A nanobody against ChaB

An arginine stands on a helix of the bacterial cation transport regulator ChaB, offering a positive charge, hydrogen bond donors and a long stem for a binder to lean against. That helix is where our nanobody sits. Every structure here is computed, and each change in binding reflects how a prediction model rates that variant's interface, with nothing measured.

The target sequence: MAELNAEKRDDLDKGSFAFPKQRKEPLEDATHVRNAIARFNQVKDVSDDERDEAWKRIKAAAKKHGVDVKEKSWREIGK

The starting nanobody: QVQLQESGGGLVQPGGSLRLSCAASGTIASDDVMGWYRQAPGKERELVASILDPDDTFYAESVEGRFTISRDNVKNTLYLQMNSLKPEDTAMYYCRDYKSQSWGQGTQVTVSS

The predicted pose of the binder on its target:
């Protein structure tokens, strides 16, 4: 009955988050890309390597959705 | 170009309350991310709260349960209701609009007995 919604969610699951393991920070549109940047440093229990990978995903999503990102790295967020 | 102006800061005793306002000039997206940051002396600026829509808010652990972020899209104004204030909440508070990447000038909050 709700199988289509579950299937659609699964399609977005791994490639649609900045932090896929934690399932944090969806990247599905421009607003969510900005939200992921805003809340980036608040994702707990992640390594700097995971942050580097999340940032790569954010930059790719920003390009896809037309979001201007002035930060050169996640270390510049909020500064 | 969006210009942001914070107000509502001041001196308050521990346990007190303040409501910060951030008035926006120009066009801001009512459906995009805004947030409040704070910076205490000698520390880096930190995110306090952010809002995407009324059902999608985030709070720093240190303020959760005490602060409430909200937005009035008619008035183009972002709010931060701060209850049960503590000395460690003393800081300059800044408003940010993520779409325009604008910052406000800040409003000082001082919590002192």
């Amino acid at each position: 009955m709700a199988e289509l919604n579950a299937e659609k969610r699964d399609d977005l699951d791994k490639g649609s988050f900045a932090f896929p393991k934690q399932r944090k920070e969806p990247l599905e549109d421009a607003t969510h890309v900005r939200n992921a940047i805003a809340r980036f440093n608040q994702v707990k229990d992640v390594s700097d390597d995971e942050r580097d990978e999340a940032w790569k995903r954010i930059k790719a999503a920003a390009k896809k959705h037309g979001v201007d990102v002035k930060e050169k790295s996640w270390r510049e967020i909020g500064k | 170009q969006v210009q942001l102006q914070e107000s509502g800061g001041g001196l308050v005793q521990p346990g007190g309350s303040l409501r910060l306002s951030c008035a926006a000039s120009g066009t801001i997206a009512s459906d995009d991310v805004m947030g409040w940051y704070r910076q205490a002396p000698g520390k880096e600026r930190e995110l306090v709260a952010s809002i995407l829509d009324p059902d999608d808010t985030f709070y720093a652990e240190s303020v959760e349960g005490r602060f409430t972020i909200s937005r009035d899209n008619v008035k183009n104004t972002l709010y931060l209701q701060m209850n049960s204030l503590k000395p460690e909440d003393t800081a300059m508070y800044y408003c940010r609009d993520y779409k325009s990447q604008s910052w406000g000038q800040g409003t000082q909050v001082t919590v002192s007995s």

Residues are numbered sequentially along each chain, without an antibody numbering scheme.

Our arginine is the target's R39, met by S50, D56 and F58 of the binder's CDR2. Nearby, the target's R34 is flanked by binder residues D32 and V33 of CDR1 and Y98 and K99 of CDR3. The framework reaches the target's loops at K44, G78 and K79. Mutations are always in the binder, and each design is made from and compared with the reference, the best design so far.

Design 1. D32->G/D56->E greatly underperforms the starting reference in silico. The binder's D32, in CDR1, forms a salt bridge with the target's R34, and D56, in CDR2, forms one with R39. Glycine removes the first charge, while glutamate keeps the second on a longer arm. The model cannot place this variant reliably, and either mutation could be responsible.

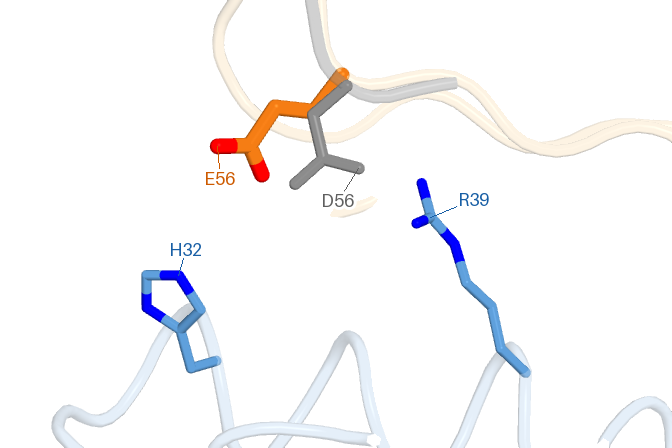
D56->E laid onto the reference pose near the target's H32 and R39, with the old side chain gray, the new one orange and target residues blue. In every panel, a dashed line is a polar contact in that particular model; only those that persist from model to model count as bonds in the text.

Design 2. For K99->M/Q101->E, both in CDR3, the predicted effect is strongly negative. In the reference, K99 rests against the target's R34, and Q101 hydrogen bonds to the backbone of the target's D68 while touching K70. No dependable pose emerges. Glutamate lacks the amide's donor group and would bring a negative charge near D68, a plausible cost that we cannot separate from losing the lysine.

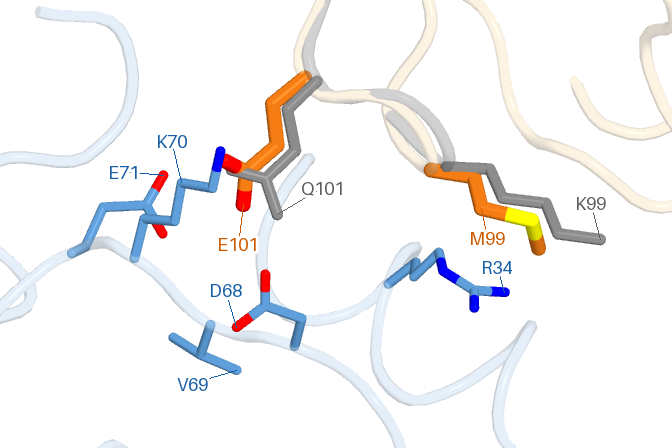
Q101->E and K99->M laid onto the reference pose, with the target's R34, D68, K70 and E71.

Design 3. V33->L/D56->N ranks far lower. The binder's V33 nestles against the target's R34 and N35, where leucine may be too long. Asparagine keeps the shape of D56 but gives up the charge that pairs with R39. Both explanations are inferences, since the variant's placement is uncertain.

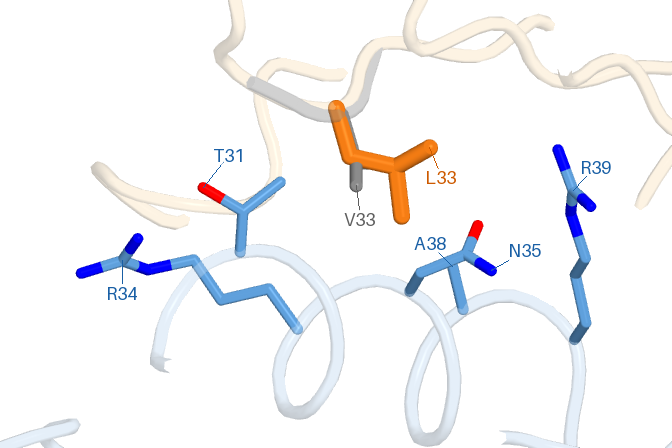
V33->L laid onto the reference pose, with the target's R34, N35 and A38.

Design 4. With L52->G/F58->E, predicted binding is sharply reduced. In CDR2, L52 touches the target's T31, and F58 lies against R39 and Q42. An acid might seem a natural partner for R39, but that arginine already pairs with the binder's D56, and a second carboxylate could crowd the first. The model offers no trustworthy arrangement in which to check.

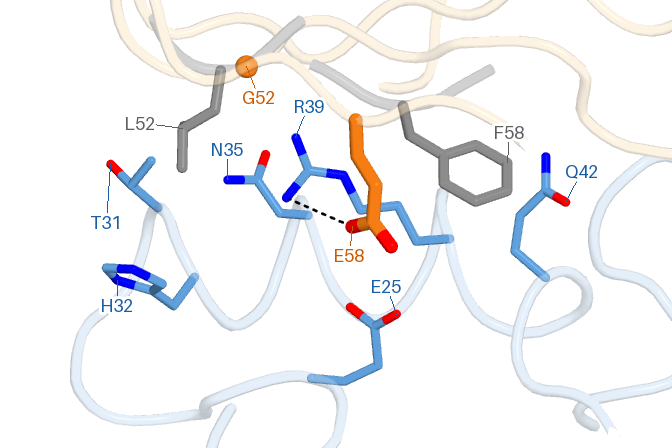
F58->E and L52->G, with the target's T31, N35, R39 and Q42.

Design 5. L52->Q/T57->I also underperforms by a wide margin. Glutamine puts a long polar side chain where leucine meets the target's T31. Isoleucine removes the hydroxyl from T57, a CDR2 residue that only grazes R39. The complex becomes uncertain, and these modest contacts do not explain so large a drop.

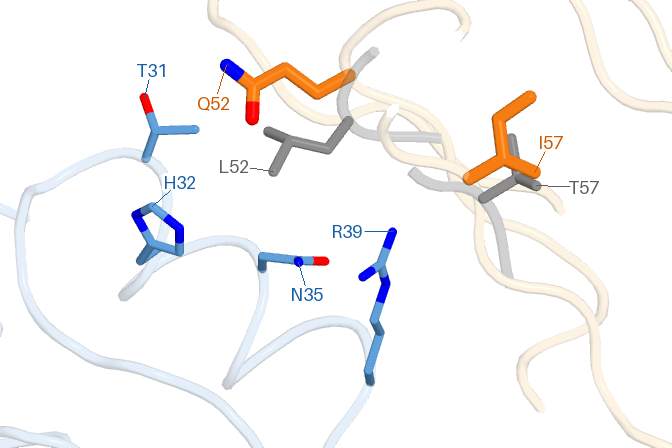
L52->Q and T57->I, with the target's T31, N35 and R39.

Design 6. S50->D/Q101->E has a large negative predicted effect. The binder's S50 hydrogen bonds to the target's R39, and aspartate would add another acid around that arginine. Glutamate at 101 again removes a donor facing the backbone of the target's D68. Both designs carrying it lack a reliable pose, though each has a second mutation.

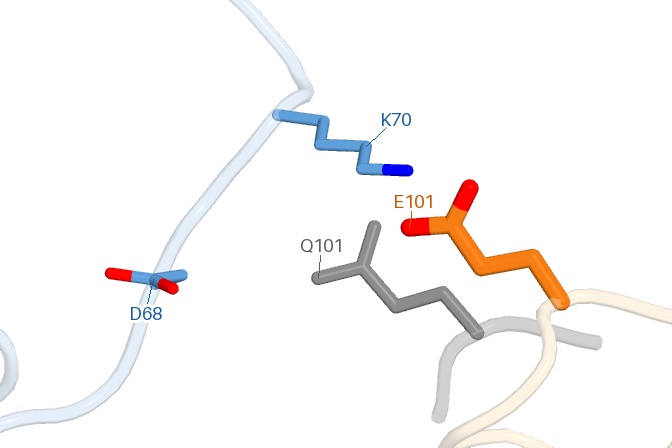
Q101->E, with the target's D68 and K70.

Design 7. Y98->F/Q101->N outperforms the reference in silico. Without its hydroxyl, the CDR3 ring at 98 still lies against the target's R34 and A38 and now reaches I37 too. Asparagine at 101, though shorter, retains the hydrogen bond to the D68 backbone and the contact with K70. A less polar ring may suit that patch of helix, but the gain belongs to the pair. Both mutations carry forward into the new reference.

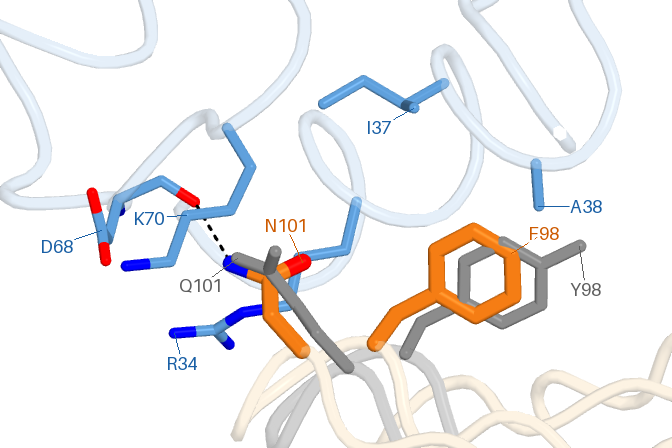
Y98->F and Q101->N, with the target's R34, I37, A38, D68 and K70.

Design 8. Predicted binding falls steeply with F58->L/K99->E. Leucine replaces the flat ring beside the target's R39 and Q42 with a branched group, and glutamate reverses the charge next to R34. We might expect that arginine to welcome an acid, yet the model finds no convincing pose. The binder's D32 already supplies one there, so another may add little.

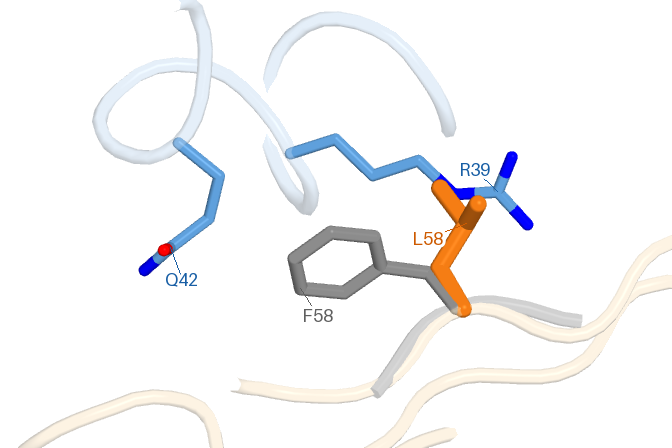
F58->L laid onto the reference pose, with the target's R39 and Q42.

Design 9. D32->S/R96->Y ranks well below the reference. In the current model, the binder's D32 pairs with the target's R34, and R96, in CDR3, pairs with the target's E71. Serine and tyrosine can form hydrogen bonds, but neither is charged. Losing both salt bridges is a likely reason the variant cannot be placed with confidence.

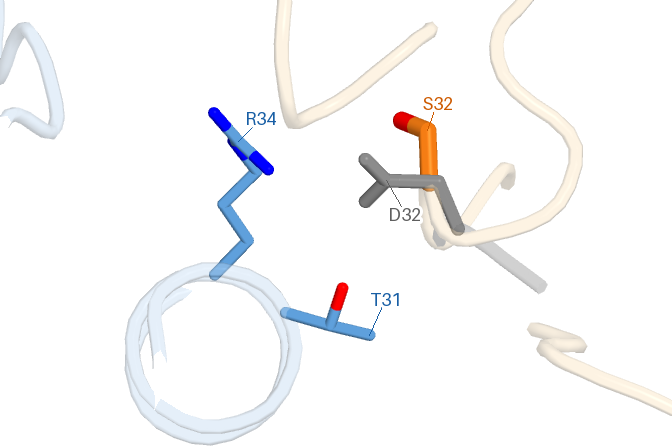
D32->S laid onto the reference pose, with the target's T31 and R34.

Design 10. For L52->P/D56->F, the predicted effect is heavily negative. L52 now contacts both T31 and N35 of the target, and proline would constrain the CDR2 backbone there. Phenylalanine cannot reproduce the salt bridge from D56 to R39. With no settled pose, we cannot tell whether loop shape or lost charge matters more.

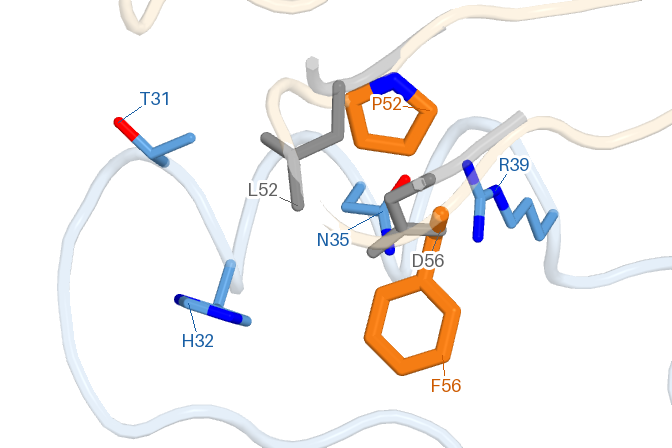
L52->P and D56->F laid onto the reference pose, with the target's T31, N35 and R39.

Design 11. V33->S/S50->W falls far behind in silico. Serine offers less nonpolar surface than valine to the target's R34 and N35, while tryptophan puts a large ring where a small hydroxyl bonds to R39. The binder's position is again unresolved, perhaps because one site is underfilled and the other overfilled.

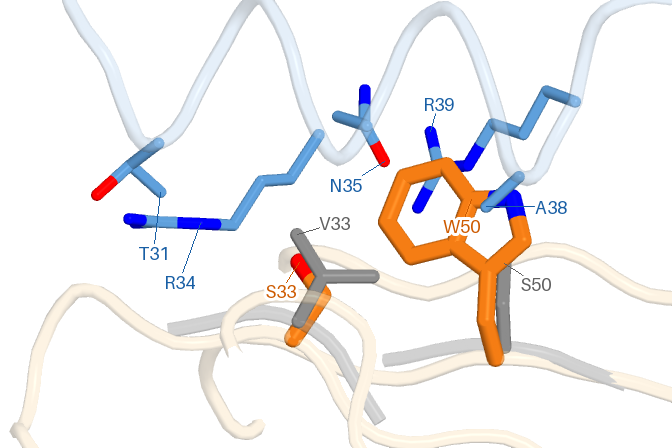
V33->S and S50->W laid onto the reference pose, with the target's R34, N35 and R39.

Design 12. With D31->N/T57->K, predicted binding is improved. The binder's D31, in CDR1, only brushes the target's T31, and asparagine makes no consistent contact. Lysine at 57 stays on the fringe of R39, as threonine did. The contacts do not explain the gain, which may be indirect. Both mutations join the reference.

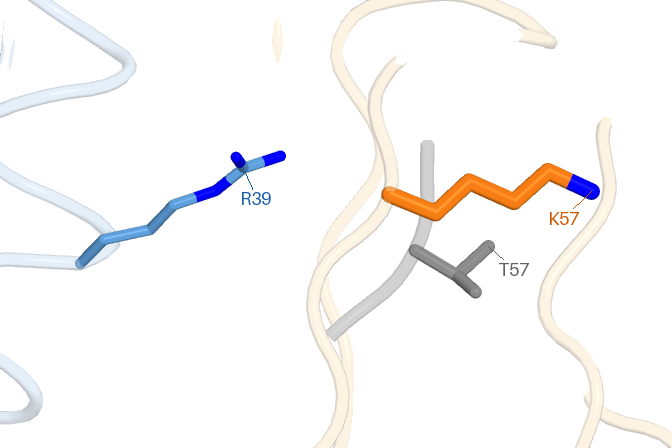
T57->K, with the target's R39.

Design 13. L52->S/F58->G ranks higher than the reference. Leucine's contacts with the target's T31 and N35 give way to a serine that lightly touches those residues and R39. Glycine gives up the ring's contact with Q42 and only skims R39. Less bulk may let CDR2 settle more comfortably against the helix. Since glycine at 52 accompanied a large loss in design 4, shrinking one position is evidently not sufficient. This pair carries forward.

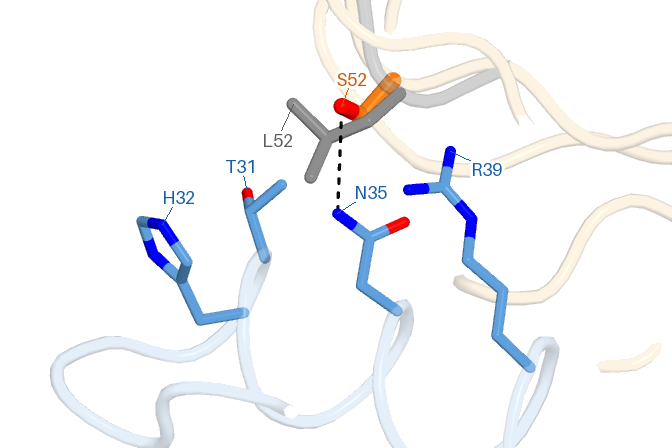
L52->S, with the target's T31, N35 and R39.

Design 14. D32->Q/G58->E underperforms severely in silico. Glutamine is polar but cannot preserve the salt bridge from D32 to the target's R34. Glutamate restores bulk at 58 and adds an acid near R39, as in design 4. No credible pose remains to tell these effects apart.

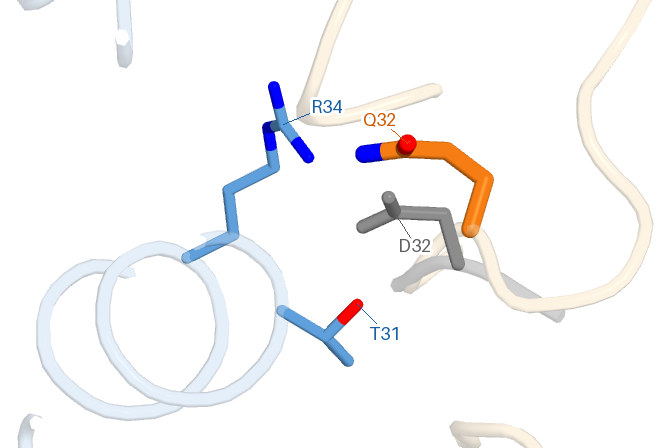
D32->Q laid onto the reference pose, with the target's T31 and R34.

Design 15. S52->N/G58->R leaves predicted binding much reduced. This time we can inspect the contacts. Asparagine sits more firmly against the target's N35 than serine did, and the new arginine presses against the target's R39, bringing like charges together. That repulsion is the likeliest cost, although it is not tested alone. Closer contact need not mean a better predicted interface.

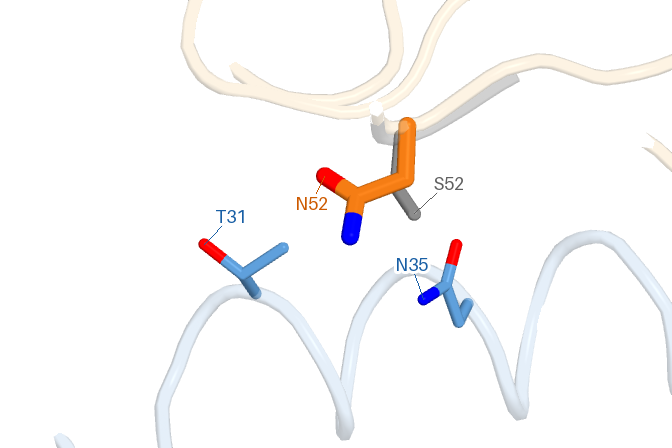
S52->N, with the target's T31 and N35.

Design 16. The predicted effect of N31->S/V33->L is strongly negative, and the pose is unreliable. The binder's N31 has no lasting contact with the target, whereas V33 fits against R34 and N35. Suspicion therefore falls on leucine, which also appears in design 3, though position 31 could influence the shape of CDR1.

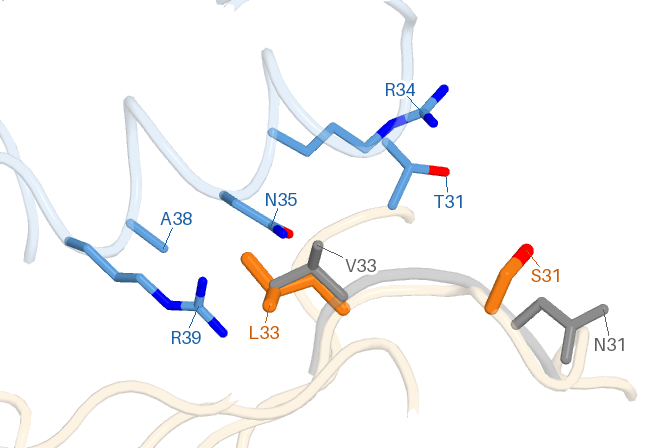
V33->L and N31->S, with the target's T31, R34 and N35.

Design 17. D32->Y/D56->S ranks far beneath the reference. These mutations remove the acids that pair with the target's R34 and R39, and the model cannot settle on a complex. Hydroxyl groups appear to be poor substitutes for those charges.

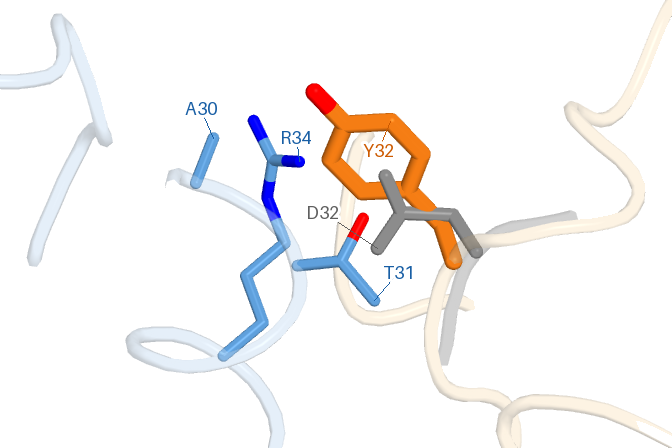
D32->Y laid onto the reference pose, with the target's A30, T31 and R34.

The best overall is design 13, carrying D31->N/L52->S/T57->K/F58->G/Y98->F/Q101->N. It far outperforms the start in silico, although its predicted interface is only moderately confident.

Its sequence: QVQLQESGGGLVQPGGSLRLSCAASGTIASNDVMGWYRQAPGKERELVASISDPDDKGYAESVEGRFTISRDNVKNTLYLQMNSLKPEDTAMYYCRDFKSNSWGQGTQVTVSS

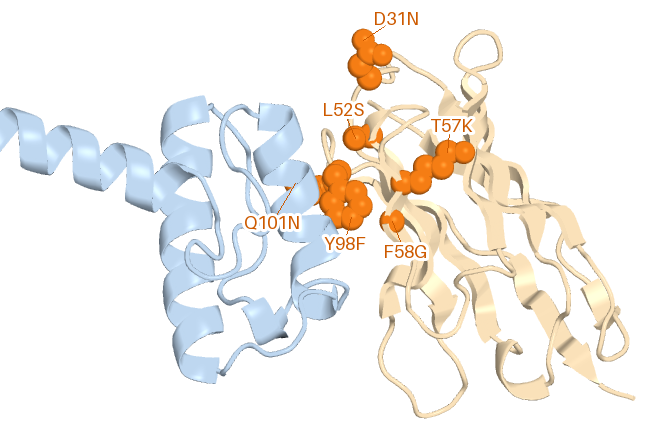
The final complex, with the target pale blue, the binder pale orange and side chains that differ from the start as orange spheres.

So what does ChaB want from a binder? The predictions favor an aspartate for each helix arginine: binder D32 for R34, and D56 for R39, supported by the small hydroxyl of S50. Every design replacing one of these ranks far lower, always with a second mutation present. Around the target's R34, they favor a compact valine at binder position 33, a nonpolar ring at 98 and the lysine retained at 99. At 101, they favor a neutral amide that can bond to the target's D68 backbone.

Further out, the final model pairs binder R96, E44 and E61 with the target's E71, K79 and K44, respectively. The binder's Y37 and W103 lie against the target's G78, and L47 makes a backbone hydrogen bond to Q42. The framework contacts are untested by mutation.

In CDR2, the predictions favor serine at 52 together with glycine at 58. They argue against bulk at 50, a charge of either sign at 58, and extra acids at 50, 99 or 101. On this positively charged helix, they favor keeping the existing salt bridges and leaving room around them.